Mutating a minibinder against a 4-vinyl reductase 4VR domain

Target, a 4VR domain-containing protein from Methanomicrobiales: MLHVKDFPIDTRWQIATRAFSRLVIAAGKQAQDQTTIPDTFHELADEILWIARDHNLPRESAAGIVQTLWIISTMLFGPAFETPYIKGFPEEAIIRLTRCPMYTEEFWASGSPGTIHAACCAYLASTIESLNPEFNLTVLHSRCSGDKFCEMVITRKKD

Starting binder, 89 residues: SAKRRLSEIGDELRDLNEKNDPDGEYSLNFIPEEGEALTIFDKNGEEVKDIEEVLKNWPEEDKKEFLRLVEEGKEEFPKYLEEEEEERR

Computed backbone of the complex, before any changes:
Amino acid sequence: MLHVKDFPIDTRWQIATRAFSRLVIAAGKQAQDQTTIPDTFHELADEILWIARDHNLPRESAAGIVQTLWIISTMLFGPAFETPYIKGFPEEAIIRLTRCPMYTEEFWASGSPGTIHAACCAYLASTIESLNPEFNLTVLHSRCSGDKFCEMVITRKKD
Amino acid sequence: SAKRRLSEIGDELRDLNEKNDPDGEYSLNFIPEEGEALTIFDKNGEEVKDIEEVLKNWPEEDKKEFLRLVEEGKEEFPKYLEEEEEERR
């Protein structure tokens, strides 16, 4: 292996996202027993906002936010997501996941389901707050908690 | 309301797709604010232009119900927009 170009682009992506997932899981250990989101996740969320702005990704409605969340999360965590369903309205959106690369790979390498869940929740909460603080994300179902799928709902905060 | 009916339509489309595509070959994005509401993607992230590609191996009853729901969604969308405008007043 004499050159980075000897690796296919998909392989480079897989390597980068696996390394990133391990760092996120490690940061998530800091979130597991705390009421506040670690600074690491706020720093990541700032970068996510920059990506969304730089590429004009939608974030003014729940439907826009869920699509932006999904696109960026796929880029950051890699290709093994299965999302059979997204439903989007201006004030409420739902995304269902049946496969997540962070759960499978990080379970083998660096964490328990509980640690992965904590990291996921910290990531989701900080990301939504950064993309648009007028909205909340609620985790309704989690494969890390034993459910058959993950399901998250994004809704506008009530006044 | 039209919003409630559109939300139910999306969930029924989801249920039919999960029943008939258990391996997740196709993903459904149901986002009514864009007129047709339903967009379908394959595993490569490419939009499926011909819905019959998705439905080709489905039982006839499920195909008919899926297509009926898609058409009902198109009928409900203008009602939804009208209701949204009235609530803003």
């Amino acid at each position: 292996m004499l050159h980075v170009k000897d690796f296919p682009i998909d392989t480079r992506w897989q390597i980068a996202t696996r390394a990133f997932s391990r760092l996120v899981i490690a940061a998530g250990k800091q979130a597991q027993d705390q009421t506040t989101i670690p600074d690491t996740f706020h720093e990541l969320a700032d970068e996510i906002l920059w990506i969304a702005r730089d590429h004009n990704l939608p974030r003014e409605s729940a439907a826009g936010i869920v699509q932006t969340l999904w696109i960026i999360s796929t880029m950051l965590f890699g290709p093994a997501f299965e999302t059979p369903y997204i439903k989007g309205f201006p004030e409420e959106a739902i995304i269902r996941l049946t496969r997540c690369p962070m759960y499978t790979e990080e379970f083998w390498a660096s964490g328990s389901p509980g640690t992965i869940h904590a990291a996921c929740c910290a990531y989701l909460a900080s990301t939504i707050e950064s993309l648009n603080p007028e909205f909340n994300l609620t985790v309704l179902h989690s494969r890390c908690s034993g459910d058959k799928f993950c399901e998250m709902v994004i809704t506008r905060k009530k006044d | 309301s039209a919003k409630r009916r559109l939300s139910e339509i999306g969930d029924e489309l989801r249920d039919l797709n999960e029943k008939n595509d258990p391996d997740g070959e196709y993903s459904l994005n149901f986002i009514p604010e864009e007129g047709e509401a339903l967009t379908i993607f394959d595993k490569n992230g490419e939009e499926v232009k011909d819905i019959e590609e998705v439905l080709k191996n489905w039982p006839e009853e499920d195909k008919k119900e899926f297509l009926r729901l898609v058409e009902e969604g198109k009928e409900e969308f203008p009602k939804y927009l009208e209701e949204e405008e009235e609530e803003r007043r």

The site centered on the target's strand from Y85 to F89. The binder's first strand paired with it, L28 and F30 making backbone hydrogen bonds to target P84, I86 and G88. The binder's first helix lay alongside, with salt bridges from D11 to target K87 and from E18 to target R96. Binder K3, L6, S7, P32 and Y80 gathered around target F89.

All structures and binding effects described here came from computational prediction, not from experiments. Each step mutated the parent, the best design up to that point.

1. K3→F, in the first helix, had a negative predicted effect. The phenylalanine packed against target F89, as the lysine had, and binder S7 gained a backbone hydrogen bond to target K87. The contacts did not explain the decline, though a flexible, charged side chain may suit this position better than a rigid ring. K3 was retained.

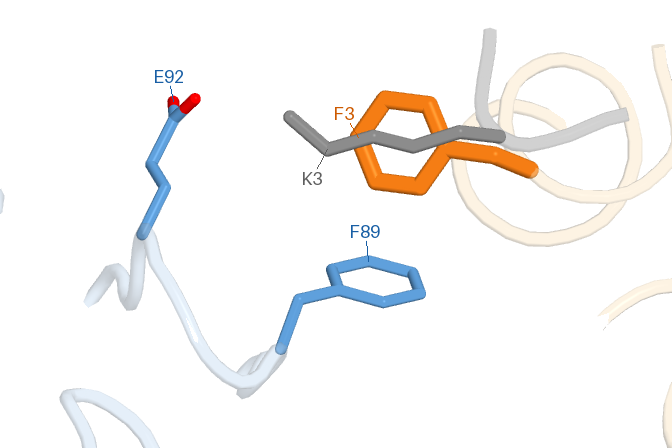
K3→F beside target F89 and E92, with the old side chain in gray, the new one in orange and target residues in blue. Each close-up shows one of several predicted models, with close polar atoms joined by dashes; the text goes by what most predictions agree on, which may be fewer bonds.

2. With N17→H and E18→H together in the first helix, predicted affinity was lower. H17 packed on target P84, which the asparagine had only grazed. H18 rested against target F149 and gave up the salt bridge to target R96, while binder R14 gained one to target E151. Losing the R96 pairing may have outweighed these gains, but the two mutations could not be judged separately. Neither was kept.

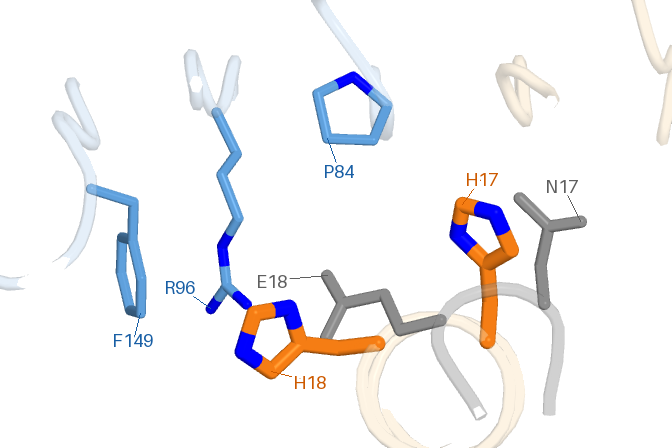
N17→H and E18→H with target P84, R96 and F149.

3. P32→Y, in the loop after the first strand, left predicted affinity about the same. The tyrosine still packed on target F89 and added a backbone hydrogen bond to target G88, helped perhaps by the amide hydrogen that proline lacks. Binder S7, S27 and F30 also gained contacts, but L28 lost its backbone bond to target P84 and I31 left target G88. Gains and losses seemed to cancel, and the parent stayed.

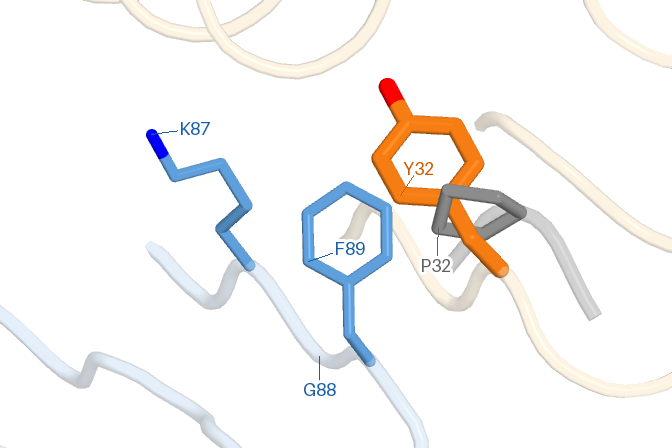
P32→Y near target K87, G88 and F89.

4. The pair K3→V and N17→R was expected to reduce affinity sharply. In the parent, these first-helix residues had packed on target F89 and brushed target P84, respectively. The variant could not be placed on the target with confidence, so there were no reliable new contacts to interpret and neither mutation could be singled out. Both were dropped.

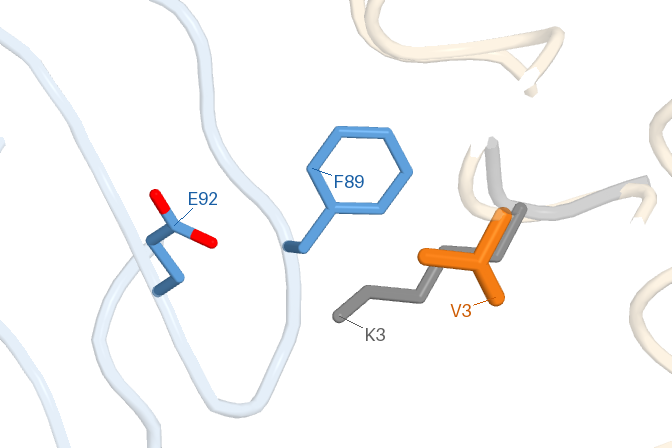
K3→V near target F89 and E92, with the variant laid onto the parent's pose.

5. For S7→Q, in the first helix, the predicted effect was strongly negative. The serine had hydrogen bonded to target K87 while packing on target F89, and the glutamine kept only the packing. The longer side chain probably put its polar group out of position for that bond. Serine remained.

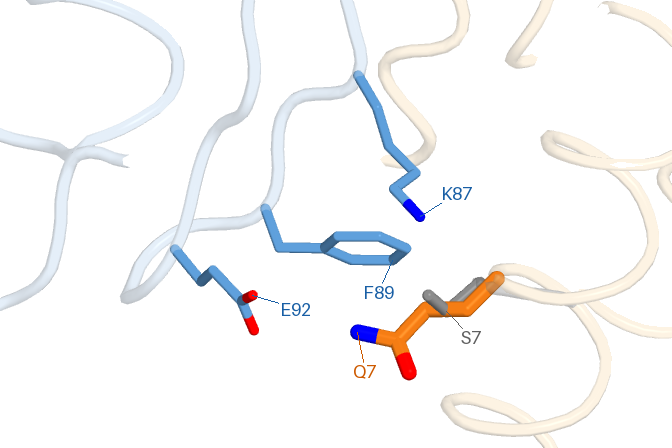
S7→Q among target K87, F89 and E92.

6. G45→Y, in a binder loop, gave higher predicted affinity. The glycine had made no consistent contact, whereas the tyrosine packed against target W13 and T74, both in helices. A large aromatic ring likely buried surface that a residue without a side chain could not reach. This variant became the parent.

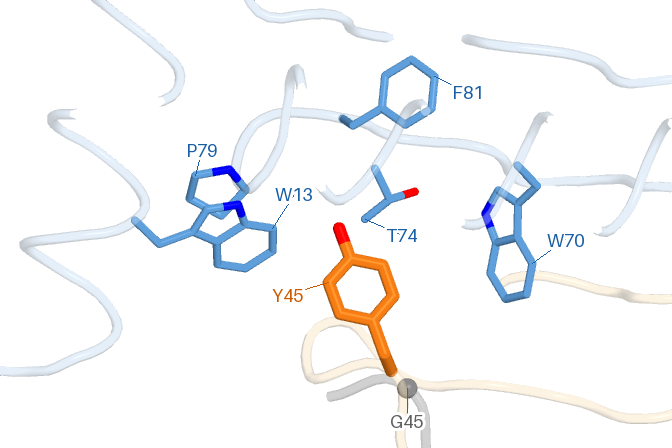
G45→Y with target W13, W70, T74, P79 and F81.

7. N29→H, in the first strand, was expected to enhance affinity. The asparagine had packed on target I86 alone, and the histidine reached target W70 as well. Its flat ring plausibly fitted this aromatic and aliphatic patch better than a small amide did. H29 was carried forward alongside Y45.

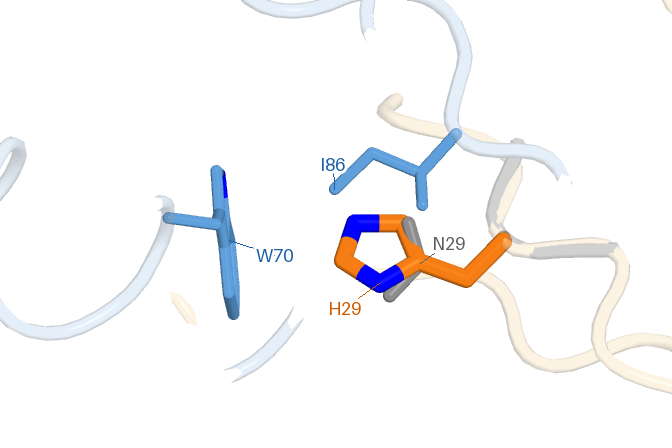
N29→H next to target W70 and I86.

8. Predicted affinity was much lower after E18→N. This first-helix glutamate had formed the salt bridge with target R96, and the shorter, neutral asparagine held no lasting contact. Together with step 2, this suggested that the charge pair was important. E18 stayed.

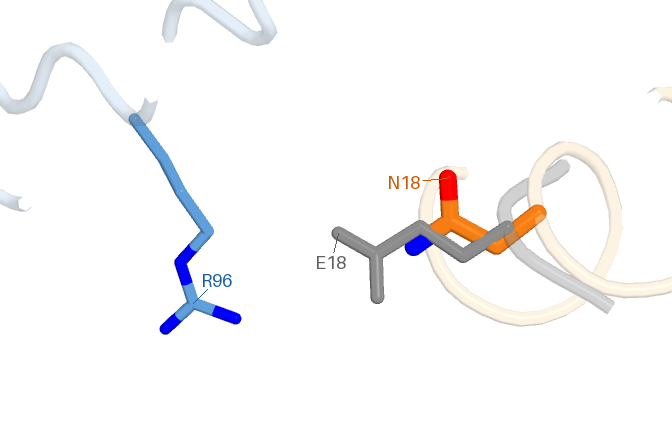
E18→N opposite target R96.

9. F30→V, in the first strand, had a negative predicted effect. The valine preserved the backbone bonds to target I86 and G88 and added packing on target K87, while binder E34 came to touch target Q67. However, binder L6 lost contact with target F89. The bulky phenylalanine may have helped hold the first helix in place, and it was retained.

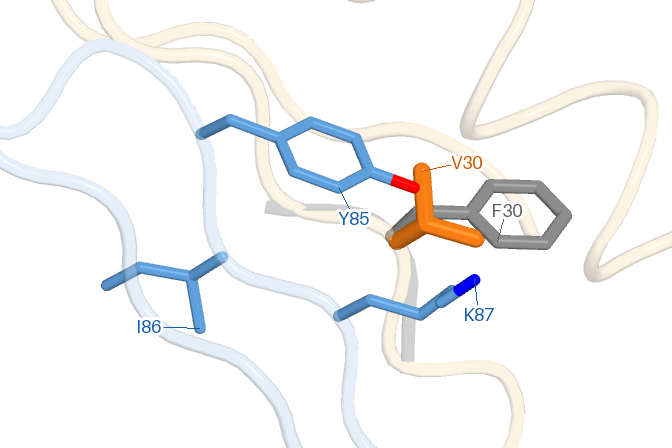
F30→V beside target Y85, I86 and K87.

10. S27→T, also in the first strand, was predicted to be roughly neutral. The threonine kept the serine's hydrogen bond to the backbone of target T83 and added packing on target T83 and P84. The shared hydroxyl appeared to matter more than the extra methyl group. The parent was unchanged.

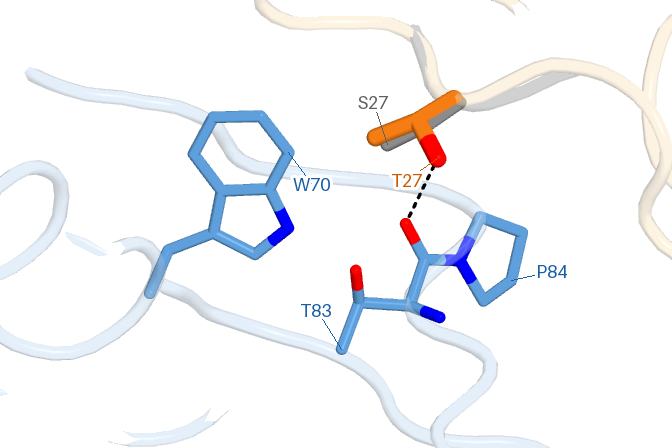
S27→T with target W70, T83 and P84.

11. S7→Q, now on the parent carrying H29 and Y45, gave lower predicted affinity. As in step 5, the glutamine packed on target F89 but lacked the hydrogen bond to target K87. The penalty was less severe here, possibly because the added contacts elsewhere cushioned it. S7 was kept.

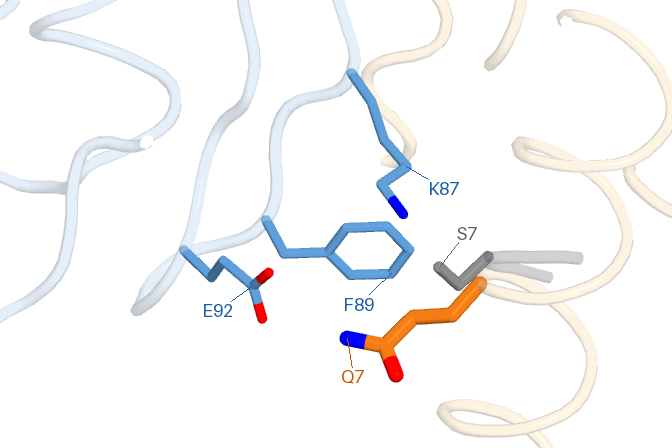
S7→Q on the updated parent, near target K87, F89 and E92.

12. Y80→E, in the third helix, was expected to reduce affinity. The tyrosine had packed on target F89, but the glutamate made no stable contact, and binder K3 lost its hold on F89 too. A carboxylate was probably a poor replacement for a ring beside this hydrophobic side chain. The mutation was discarded.

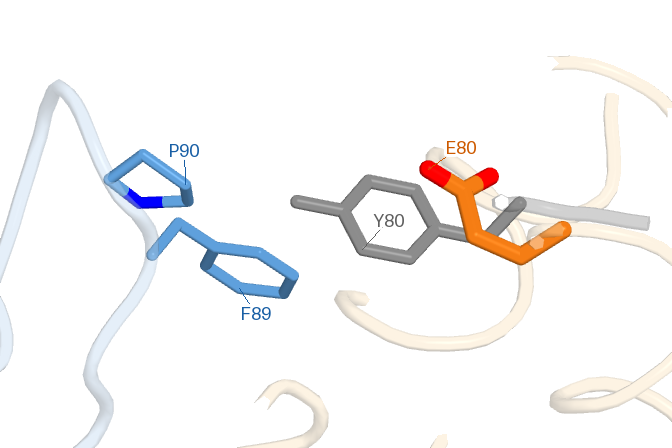
Y80→E near target F89 and P90.

13. For R14→Q and G24→N combined, the predicted effect was positive. In the first helix, R14 had packed on target Y85 and R96, putting two positive charges close together; Q14 kept the Y85 contact without that repulsion. In the loop before the first strand, G24 had made no regular contact, whereas N24 hydrogen bonded to target E82 and T98 and packed on target P84 and T98. Either change, or both, could have produced the gain. Both entered the new parent.

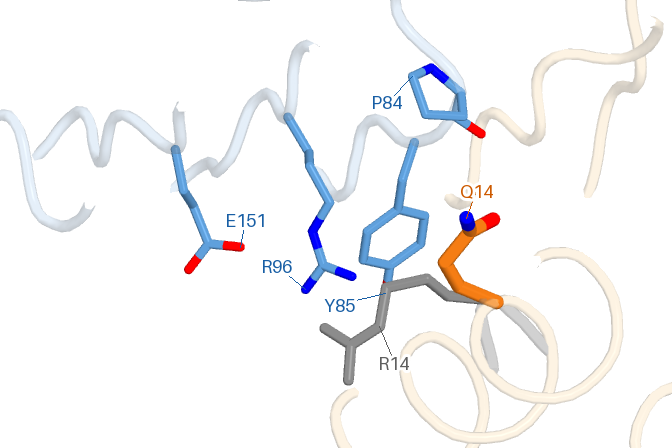
R14→Q with target P84, Y85, R96 and E151.

14. With L28→F in the first strand, predicted affinity was far lower. The backbone bonds to target P84 and I86 persisted, binder Y45 gained a hydrogen bond to the backbone of target F81, and binder Y80 gained packing on target P90. These contacts did not account for the drop, though the larger ring may have fitted poorly. L28 remained.

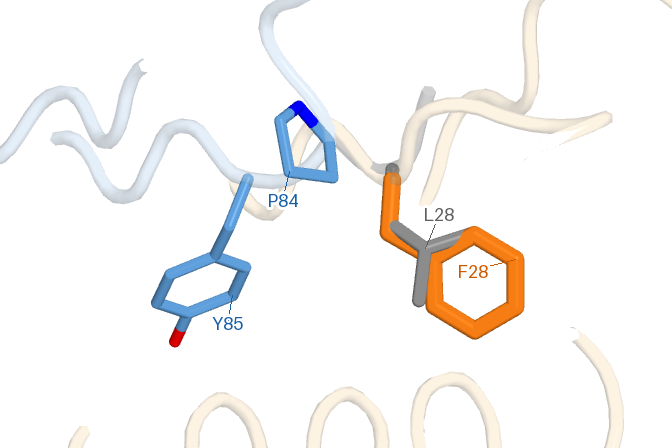
L28→F beside target P84 and Y85.

15. F30→I was expected to reduce affinity. Like valine, isoleucine kept the strand pairing and packed on target K87, and again binder L6 came away from target F89. Binder N24 and S27 also traded contacts around target T83 and P84. That both branched side chains cost the L6 contact supported a structural role for the ring. F30 was kept.

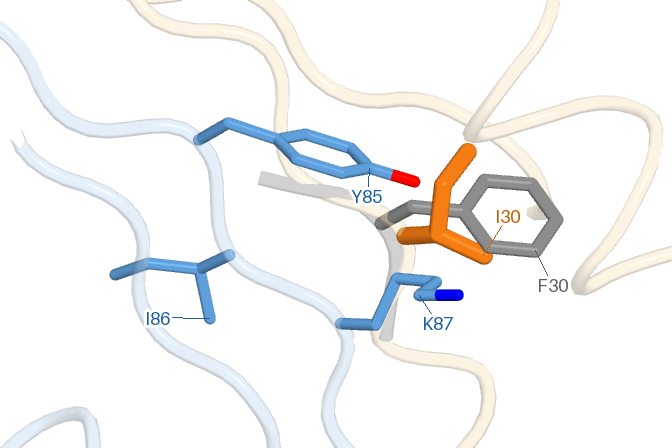
F30→I next to target Y85, I86 and K87.

The best design came from step 13 and carried R14→Q, G24→N, N29→H and G45→Y. Its interface was modelled with confidence, and its predicted affinity was far higher than that of the starting binder.

Final binder: SAKRRLSEIGDELQDLNEKNDPDNEYSLHFIPEEGEALTIFDKNYEEVKDIEEVLKNWPEEDKKEFLRLVEEGKEEFPKYLEEEEEERR

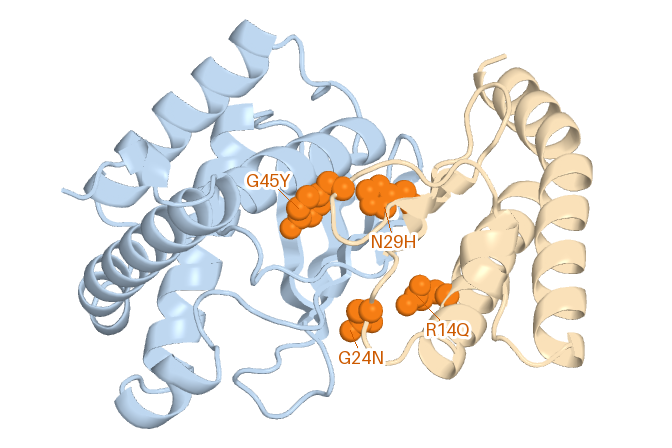
The whole final complex, with the target in pale blue, the binder in pale orange and side chains that differ from the start as orange spheres.

Overall, the predictions favored a binder strand paired with target P84 to G88, with leucine at binder position 28 and phenylalanine at 30. Around that core they favored a serine at 7 for target K87, an acidic side chain at 18 for target R96, and an aromatic ring at 80 for target F89. Rings at 29 and 45 usefully extended the interface to target W70, W13 and T74. A neutral amide at 14 and an asparagine at 24, facing target E82 and T98, were favored as a pair. Threonine at 27 and tyrosine at 32 were tolerated without benefit. The changes to avoid, by these predictions, were removing the charge at 18, lengthening 7 to glutamine, placing phenylalanine at 3 or 28, shrinking 30 to valine or isoleucine, and putting an acid at 80.